# Tuning a minibinder against a Klebsiella LuxR regulator

On this LuxR family transcriptional regulator from Klebsiella, the binder covers a mostly helical surface, where leucines, isoleucines and phenylalanines lie among charged and polar residues. The 66-residue minibinder lays its first helix across this patch, while its second helix meets the target's C-terminal end.

Target sequence: MVILIFPFSQHRVSGEGAYARNKLQALSEQEIIVLRHLLEGASNFHIAAKMDISSKTVSTYKSRLMKKLNCQTLVELIGFANKFRIDESFISD

Starting binder: PSPAEEKASSIRIFKIQFMIVEARVKKRIRAAKRRGAPGGEVRRLQRRLARLQRRYERKLARMRAQ

Computed backbone of the complex, before any changes:
């Protein structure tokens, strides 16, 4: 187990932007919509209403997008999102 | 993939990255309003959002022109 927590992969293998880009590229259109609503602070109930789908379907999309982004909790998802707020270089002219 | 497909993929990823930042700023604005935060805080966040949106539109236009 100790080897699994070693942060070795953070420094040597890929640029952080390229890794995040690959994860974002894997999201489906429905998963992107759910992600937007989650980051805006909407509950699963409100997301279901806004998208005109069941709460079960929202939960499925949420589970899929979080797995694709390598996030197990909402806190980790927000942490992933804050990376783009801090590193706004992607939007520079 | 073709140059057109690479361009479309780059634009799609850029839109998602911007959506992430925009969603978080909008959440902060709503939270500040719900707290009854001073108008200066809300206006500062709204100005930040407007700046981000303008930068997004400029870069998106450049990517499409390339």
């Amino acid at each position: 187990m100790v080897i699994l927590i070693f942060p070795f992969s953070q420094h040597r293998v890929s640029g952080e932007g390229a890794y995040a880009r690959n994860k974002l590229q894997a999201l489906s259109e429905q998963e992107i919509i759910v992600l937007r609503h989650l980051l805006e602070g909407a509950s699963n109930f409100h997301i279901a209403a806004k998208m005109d789908i069941s709460s079960k379907t929202v939960s499925t999309y949420k589970s899929r997008l979080m797995k694709k982004l390598n996030c197990q909790t909402l806190v980790e998802l927000i942490g992933f999102a804050n990376k783009f707020r801090i590193d706004e270089s992607f939007i520079s002219d | 993939p073709s140059p057109a497909e690479e361009k479309a993929s780059s634009i799609r990823i850029f839109k998602i990255q911007f959506m992430i930042v925009e969603a978080r700023v909008k959440k902060r604005i709503r939270a500040a309003k719900r707290r009854g935060a001073p108008g200066g805080e809300v206006r500062r966040l709204q100005r930040r959002l407007a700046r981000l949106q303008r930068r997004y539109e400029r870069k998106l236009a450049r990517m499409r022109a390339q």

Every structure and outcome here comes from computation, not from a laboratory measurement. Each mutation is made in the working design, the best binder so far, and judged against it.

## Arg62His

Binder Arg62, in the second helix, rests against target Asp93. Can histidine take its place?

The design is predicted to bind worse. His62 makes no lasting contact with the target, probably because it lacks arginine's reach and dependable positive charge.

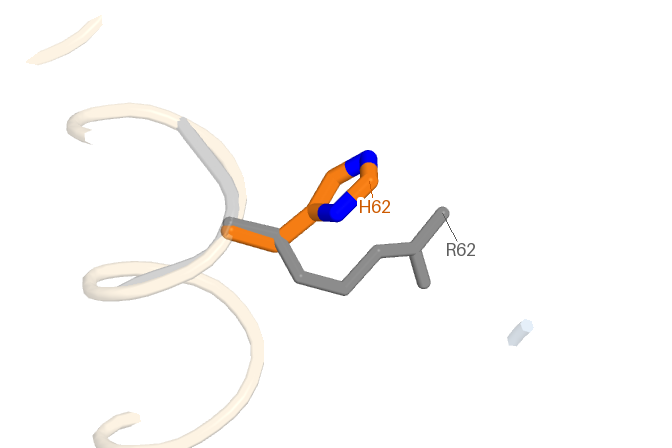
Arg62His, with the old binder overlaid on the new pose, the old side chain gray and the new one orange; target residues, blue in these close-ups, are too distant to appear. Dashes in these pictures mark polar contacts in a single prediction; only those that persist from model to model count as bonds in the text.

## Ile16Val

In the binder's first helix, Ile16 nestles against target Leu24 and Ile32. What happens with the smaller valine?

This mutation is predicted to weaken binding greatly, and no reliable binding pose emerges. Valine is only one carbon smaller, which suggests that this hydrophobic spot needs to be filled closely.

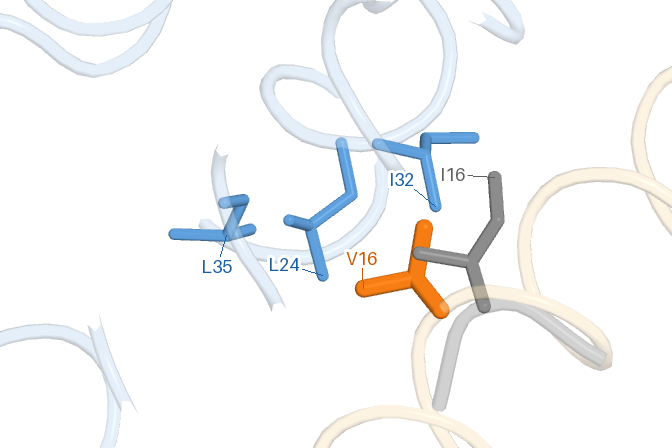
Ile16Val beside target Leu24, Ile32 and Leu35.

## Arg30Phe

Arg30, late in the binder's first helix, leans on target Glu40 and hydrogen-bonds to its backbone. How does phenylalanine fare?

It underperforms in silico. Phe30 has no stable partner, and its ring cannot supply the hydrogen bond, a likely cost. Other contacts rearrange too: binder Val21 gains target Asp87, while binder Gln17 and Ile20 lose target Phe84.

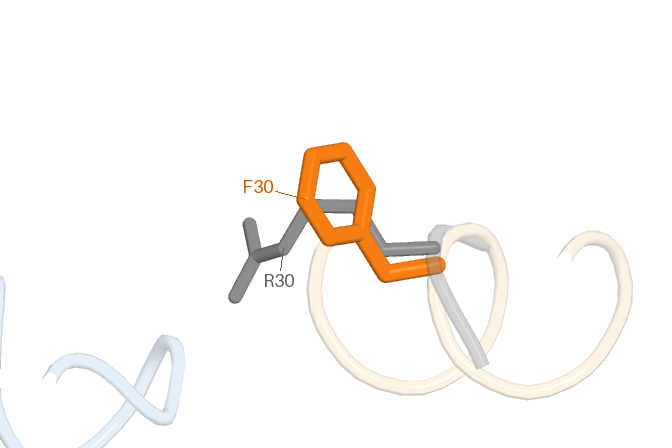
Arg30Phe, with the old binder overlaid on the new pose and no target residue near enough to draw.

## Arg58Tyr

Binder Arg58, in the second helix, has no consistent contact with the target. Does tyrosine make a difference?

The calculation disfavors it. Tyr58 finds no partner either, and binder Ile20 loses touch with target Phe84. The local contacts do not explain the result.

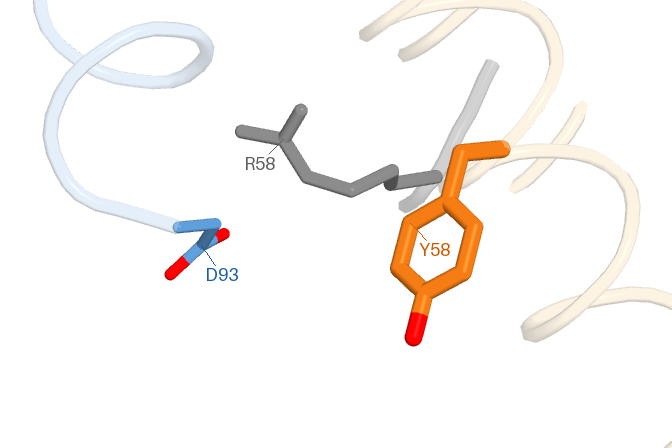
Arg58Tyr near target Asp93.

## Phe14Met

Phe14, in the binder's first helix, lies against target Phe90 and Ile91. Can methionine do the same job?

The design is predicted to bind far worse and cannot be placed on the target with confidence. Methionine is hydrophobic too, so the ring's broad, rigid face may be what matters.

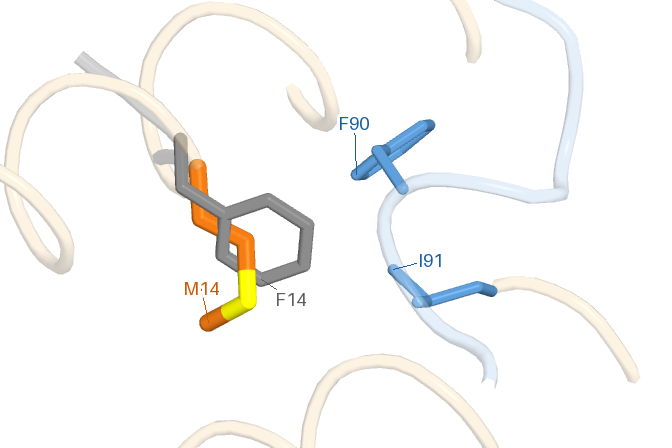
Phe14Met with target Phe90 and Ile91.

## Ala23Lys

Binder Ala23 sets its methyl group against target Leu39 from the first helix. What does a long, charged lysine do here?

It is strongly disfavored by the calculation. No trustworthy pose is available to inspect, but lysine plausibly crowds a close approach between the proteins and brings charge up to a leucine.

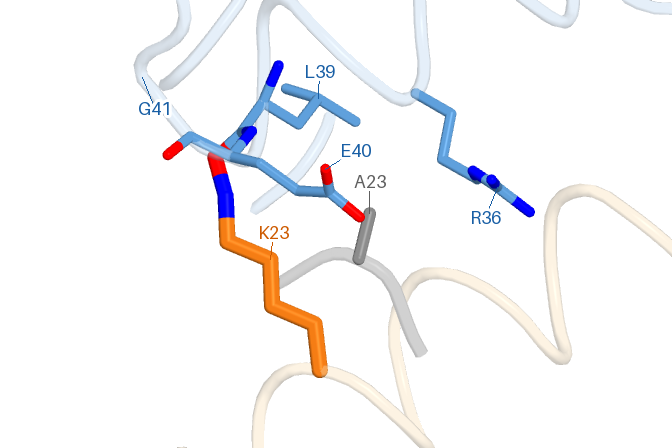
Ala23Lys among target Arg36, Leu39, Glu40 and Gly41.

## Arg24Lys

Next along the helix, binder Arg24 touches target Leu39 and Ile78. Is lysine, with the same charge, interchangeable with it?

The swap is predicted to weaken binding. Lys24 only grazes target Ala81, Asn82 and Phe84. It seems to give up packing while keeping a positive charge in the neighborhood of target Arg85.

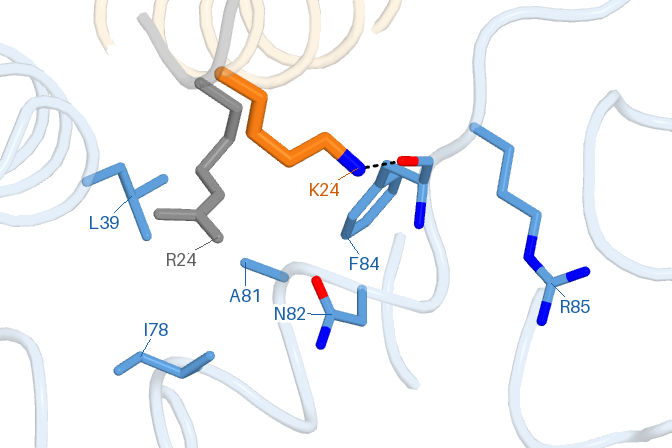
Arg24Lys with target Leu39, Ile78, Ala81, Asn82, Phe84 and Arg85.

## Arg12Lys

Arg12, in the binder's first helix, forms a salt bridge with target Glu29 and hydrogen-bonds to the backbone of target Gln25 and Leu27. How does lysine compare here?

This design underperforms badly in silico. Lys12 keeps the backbone hydrogen bonds and rests on Gln25, but the salt bridge is gone. Arginine's forked tip can probably span these partners in a way that a single amino group cannot.

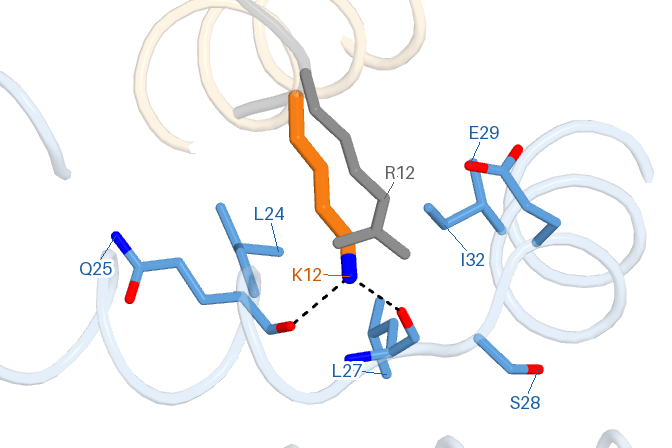
Arg12Lys with nearby target residues, including Gln25, Leu27 and Glu29.

## Val21Phe

Binder Val21, in the first helix, sits against target Phe84 and Phe90. What if it becomes a phenylalanine too?

Binding is predicted to be much weaker. Phe21 loses those aromatic partners and merely brushes target Ile86, suggesting that the ring is too large for the space valine occupies.

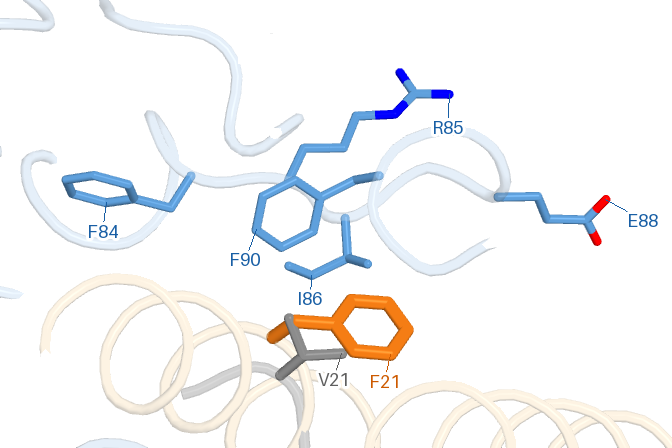
Val21Phe amid target Phe84, Arg85, Ile86, Glu88 and Phe90.

## Arg24Asn

What if binder Arg24, lying against target Leu39 and Ile78, becomes a short, neutral asparagine?

The design is predicted to bind about as well, so the starting binder remains the working design. Asn24 touches and hydrogen-bonds to target Arg85, while binder Arg55 and Lys59 pick up target Ser92 and Asp93, respectively. These gains may offset the lost packing.

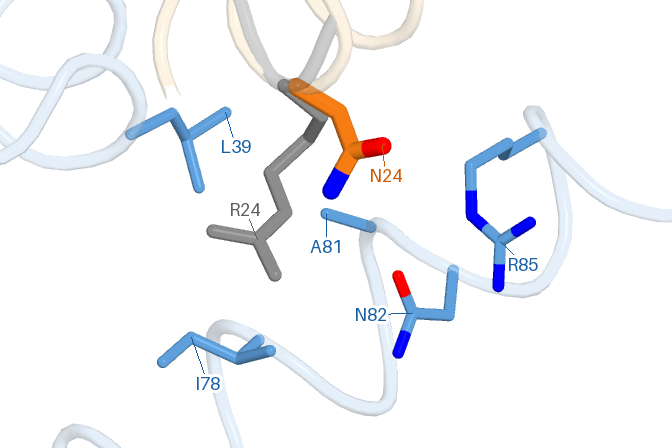
Arg24Asn with target Leu39, Ile78, Ala81, Asn82 and Arg85.

## Ile13Leu

Ile13, in the binder's first helix, contacts target Arg21 and Gln25. Does its isomer leucine behave differently?

Leucine is predicted to strengthen binding, and Ile13Leu joins the working design. Leu13 keeps both partners and adds target Leu24, while binder Ser9 gains a backbone hydrogen bond to target Gln25. Branching farther from the backbone probably helps the side chain reach the hydrophobic patch.

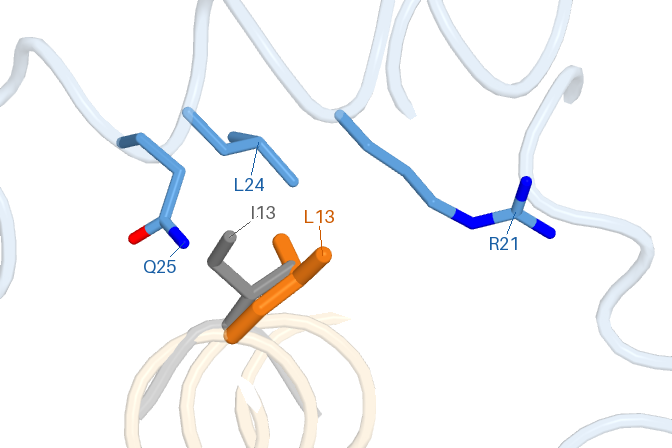
Ile13Leu against target Arg21, Leu24 and Gln25.

## Met19Tyr

Binder Met19 lies along target Leu35 and Arg36, midway through the first helix. What does tyrosine bring?

The design underperforms the new working design in silico. Tyr19 keeps Arg36 but trades Leu35 for target Ile32. Target Glu29 switches its salt bridge from binder Arg12 to binder Lys15, and binder Glu22 pairs with target Arg36. The stiff ring may disturb the helix's fit, since binder Leu13 and Gln17 also lose contacts.

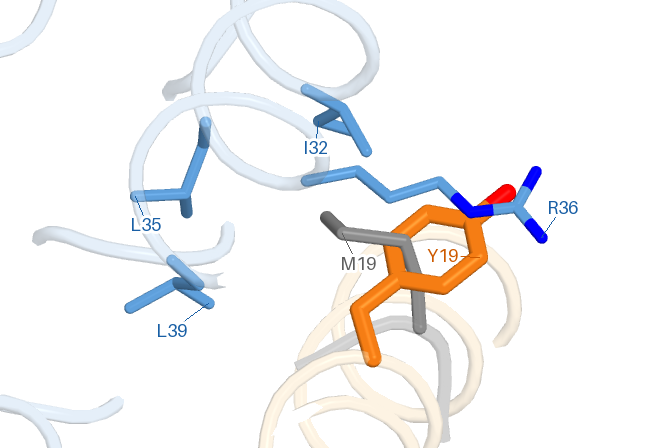
Met19Tyr beside target Ile32, Leu35, Arg36 and Leu39.

## Val21Tyr

In the working design, binder Val21 touches target Ile86 and Phe90. How does tyrosine, a ring with a hydroxyl, fare?

It is predicted to bind far worse. Tyr21 nevertheless contacts target Phe84, Arg85, Glu88 and Phe90, and hydrogen-bonds to the Arg85 backbone. As with phenylalanine, bulk may be the trouble. Binder Arg24 also ends up against target Arg85, where the like charges could repel.

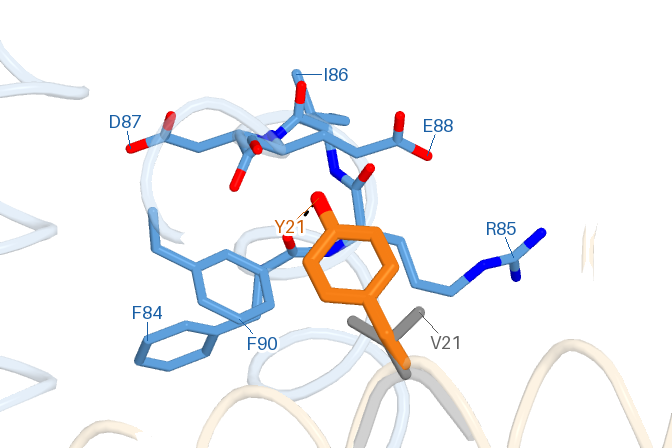
Val21Tyr with surrounding target residues, including Phe84, Arg85, Glu88 and Phe90.

## Ile16Glu

Can glutamate stand in for binder Ile16 against target Leu24 and Ile32?

The calculation heavily disfavors it and yields no convincing pose. Burying a carboxylate among hydrocarbon side chains would strip away its water with little in return, which likely explains the loss.

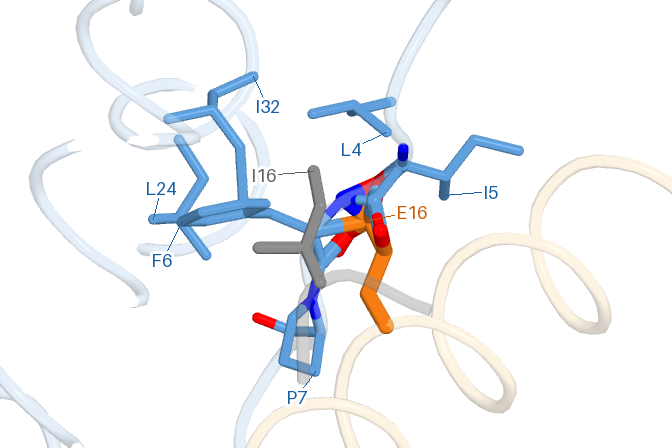
Ile16Glu with target Leu24, Ile32 and the stretch from Leu4 to Pro7.

## Arg55Tyr

Arg55, in the binder's second helix, leans on target Ile91. What changes with tyrosine?

The design performs about the same in silico, and the mutation is not kept. The pose shifts, with Tyr55 meeting target Phe6 and Ile86. Binder Arg24 gains target Asn82 and the Phe84 backbone, but binder Phe14 loses target Phe90 and Ile91, and binder Gln17 also leaves Phe90. The gains and losses appear to cancel.

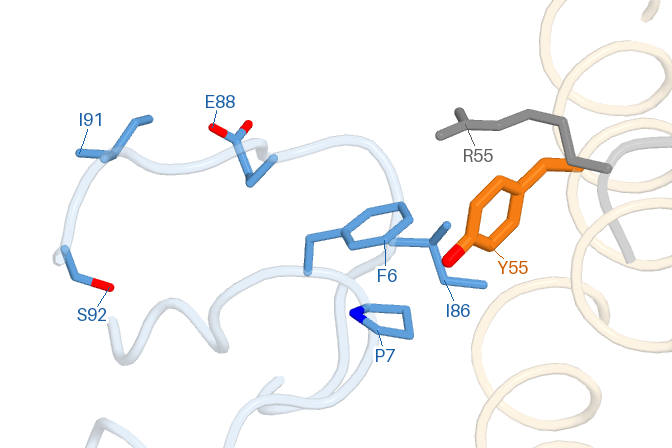
Arg55Tyr with nearby target residues, including Phe6, Ile86 and Ile91.

## Ile16Val alongside Leu13

Binder Ile16 still touches target Leu24 and Ile32, and binder Leu13 now shares Leu24. How does valine at position 16 do in this setting?

Once again it is predicted to weaken binding sharply, leaving the pose uncertain. The neighboring leucine apparently cannot make up for the missing carbon.

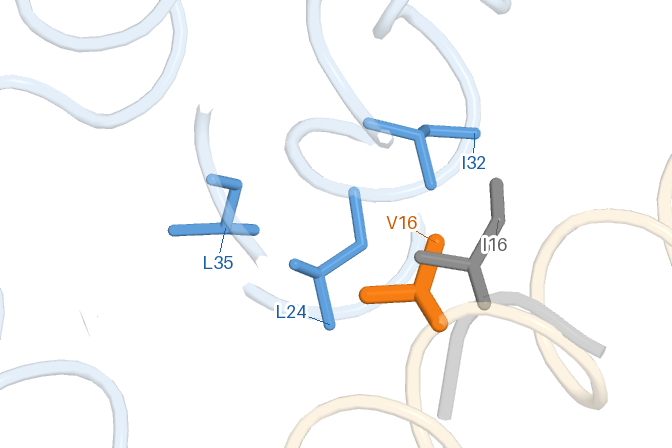
Ile16Val with target Leu24, Ile32 and Leu35 around it.

## Arg24Met

In the working design, binder Arg24 hydrogen-bonds to target Asn82. What happens with flexible, uncharged methionine?

The design is predicted to bind better, and Arg24Met is carried forward. Met24 settles against target Ala81, Asn82 and Arg85. Given that lysine underperforms and asparagine breaks even, the likely advantage is nonpolar packing without a positive charge beside Arg85.

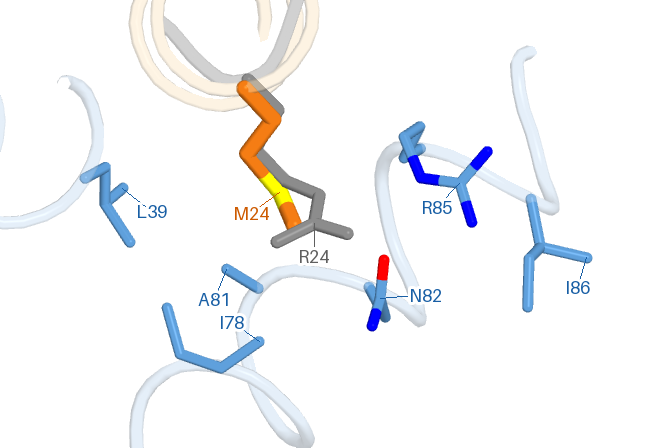
Arg24Met with surrounding target residues, including Ala81, Asn82 and Arg85.

## Ile13Leu and Arg24Met together

The best design overall carries Ile13Leu and Arg24Met. It is predicted to bind far better than the starting binder, with a confidently modelled interface.

Final binder: PSPAEEKASSIRLFKIQFMIVEAMVKKRIRAAKRRGAPGGEVRRLQRRLARLQRRYERKLARMRAQ

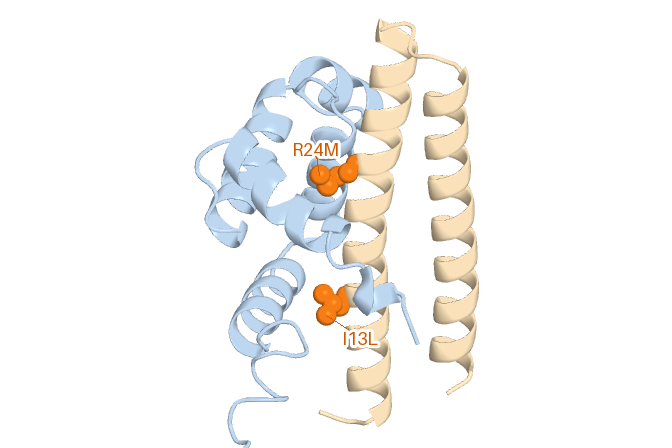
The whole final complex, with the target pale blue, the binder pale orange and the side chains changed by Ile13Leu and Arg24Met as orange spheres.

## What this target wants from a binder

The predictions favor a first helix with closely fitted hydrophobic side chains. Binder Leu13 and Ile16 cover target Leu24, and position 16 tolerates neither the smaller valine nor charged glutamate. Binder Phe14 supplies a ring for target Phe90 and Ile91, while flexible methionines suit binder positions 19 and 24. Binder Ile20 sits centrally, among target Leu24, Leu35, Leu39, Ala81 and Phe84, though no mutation tests it.

Around this core, the calculation prefers arginine at binder position 12, for target Glu29 and the nearby backbone, and at positions 30 and 62, for target Glu40 and Asp93. Binder position 55 accepts tyrosine with little predicted change, whereas position 58 does better with arginine.

The predictions argue against aromatic rings at binder position 21, tyrosine at 19 and lysine in place of the small Ala23. They also warn against assuming that a similar residue is a safe substitute: Ile16Val and Arg12Lys both look mild, and both bring large predicted losses.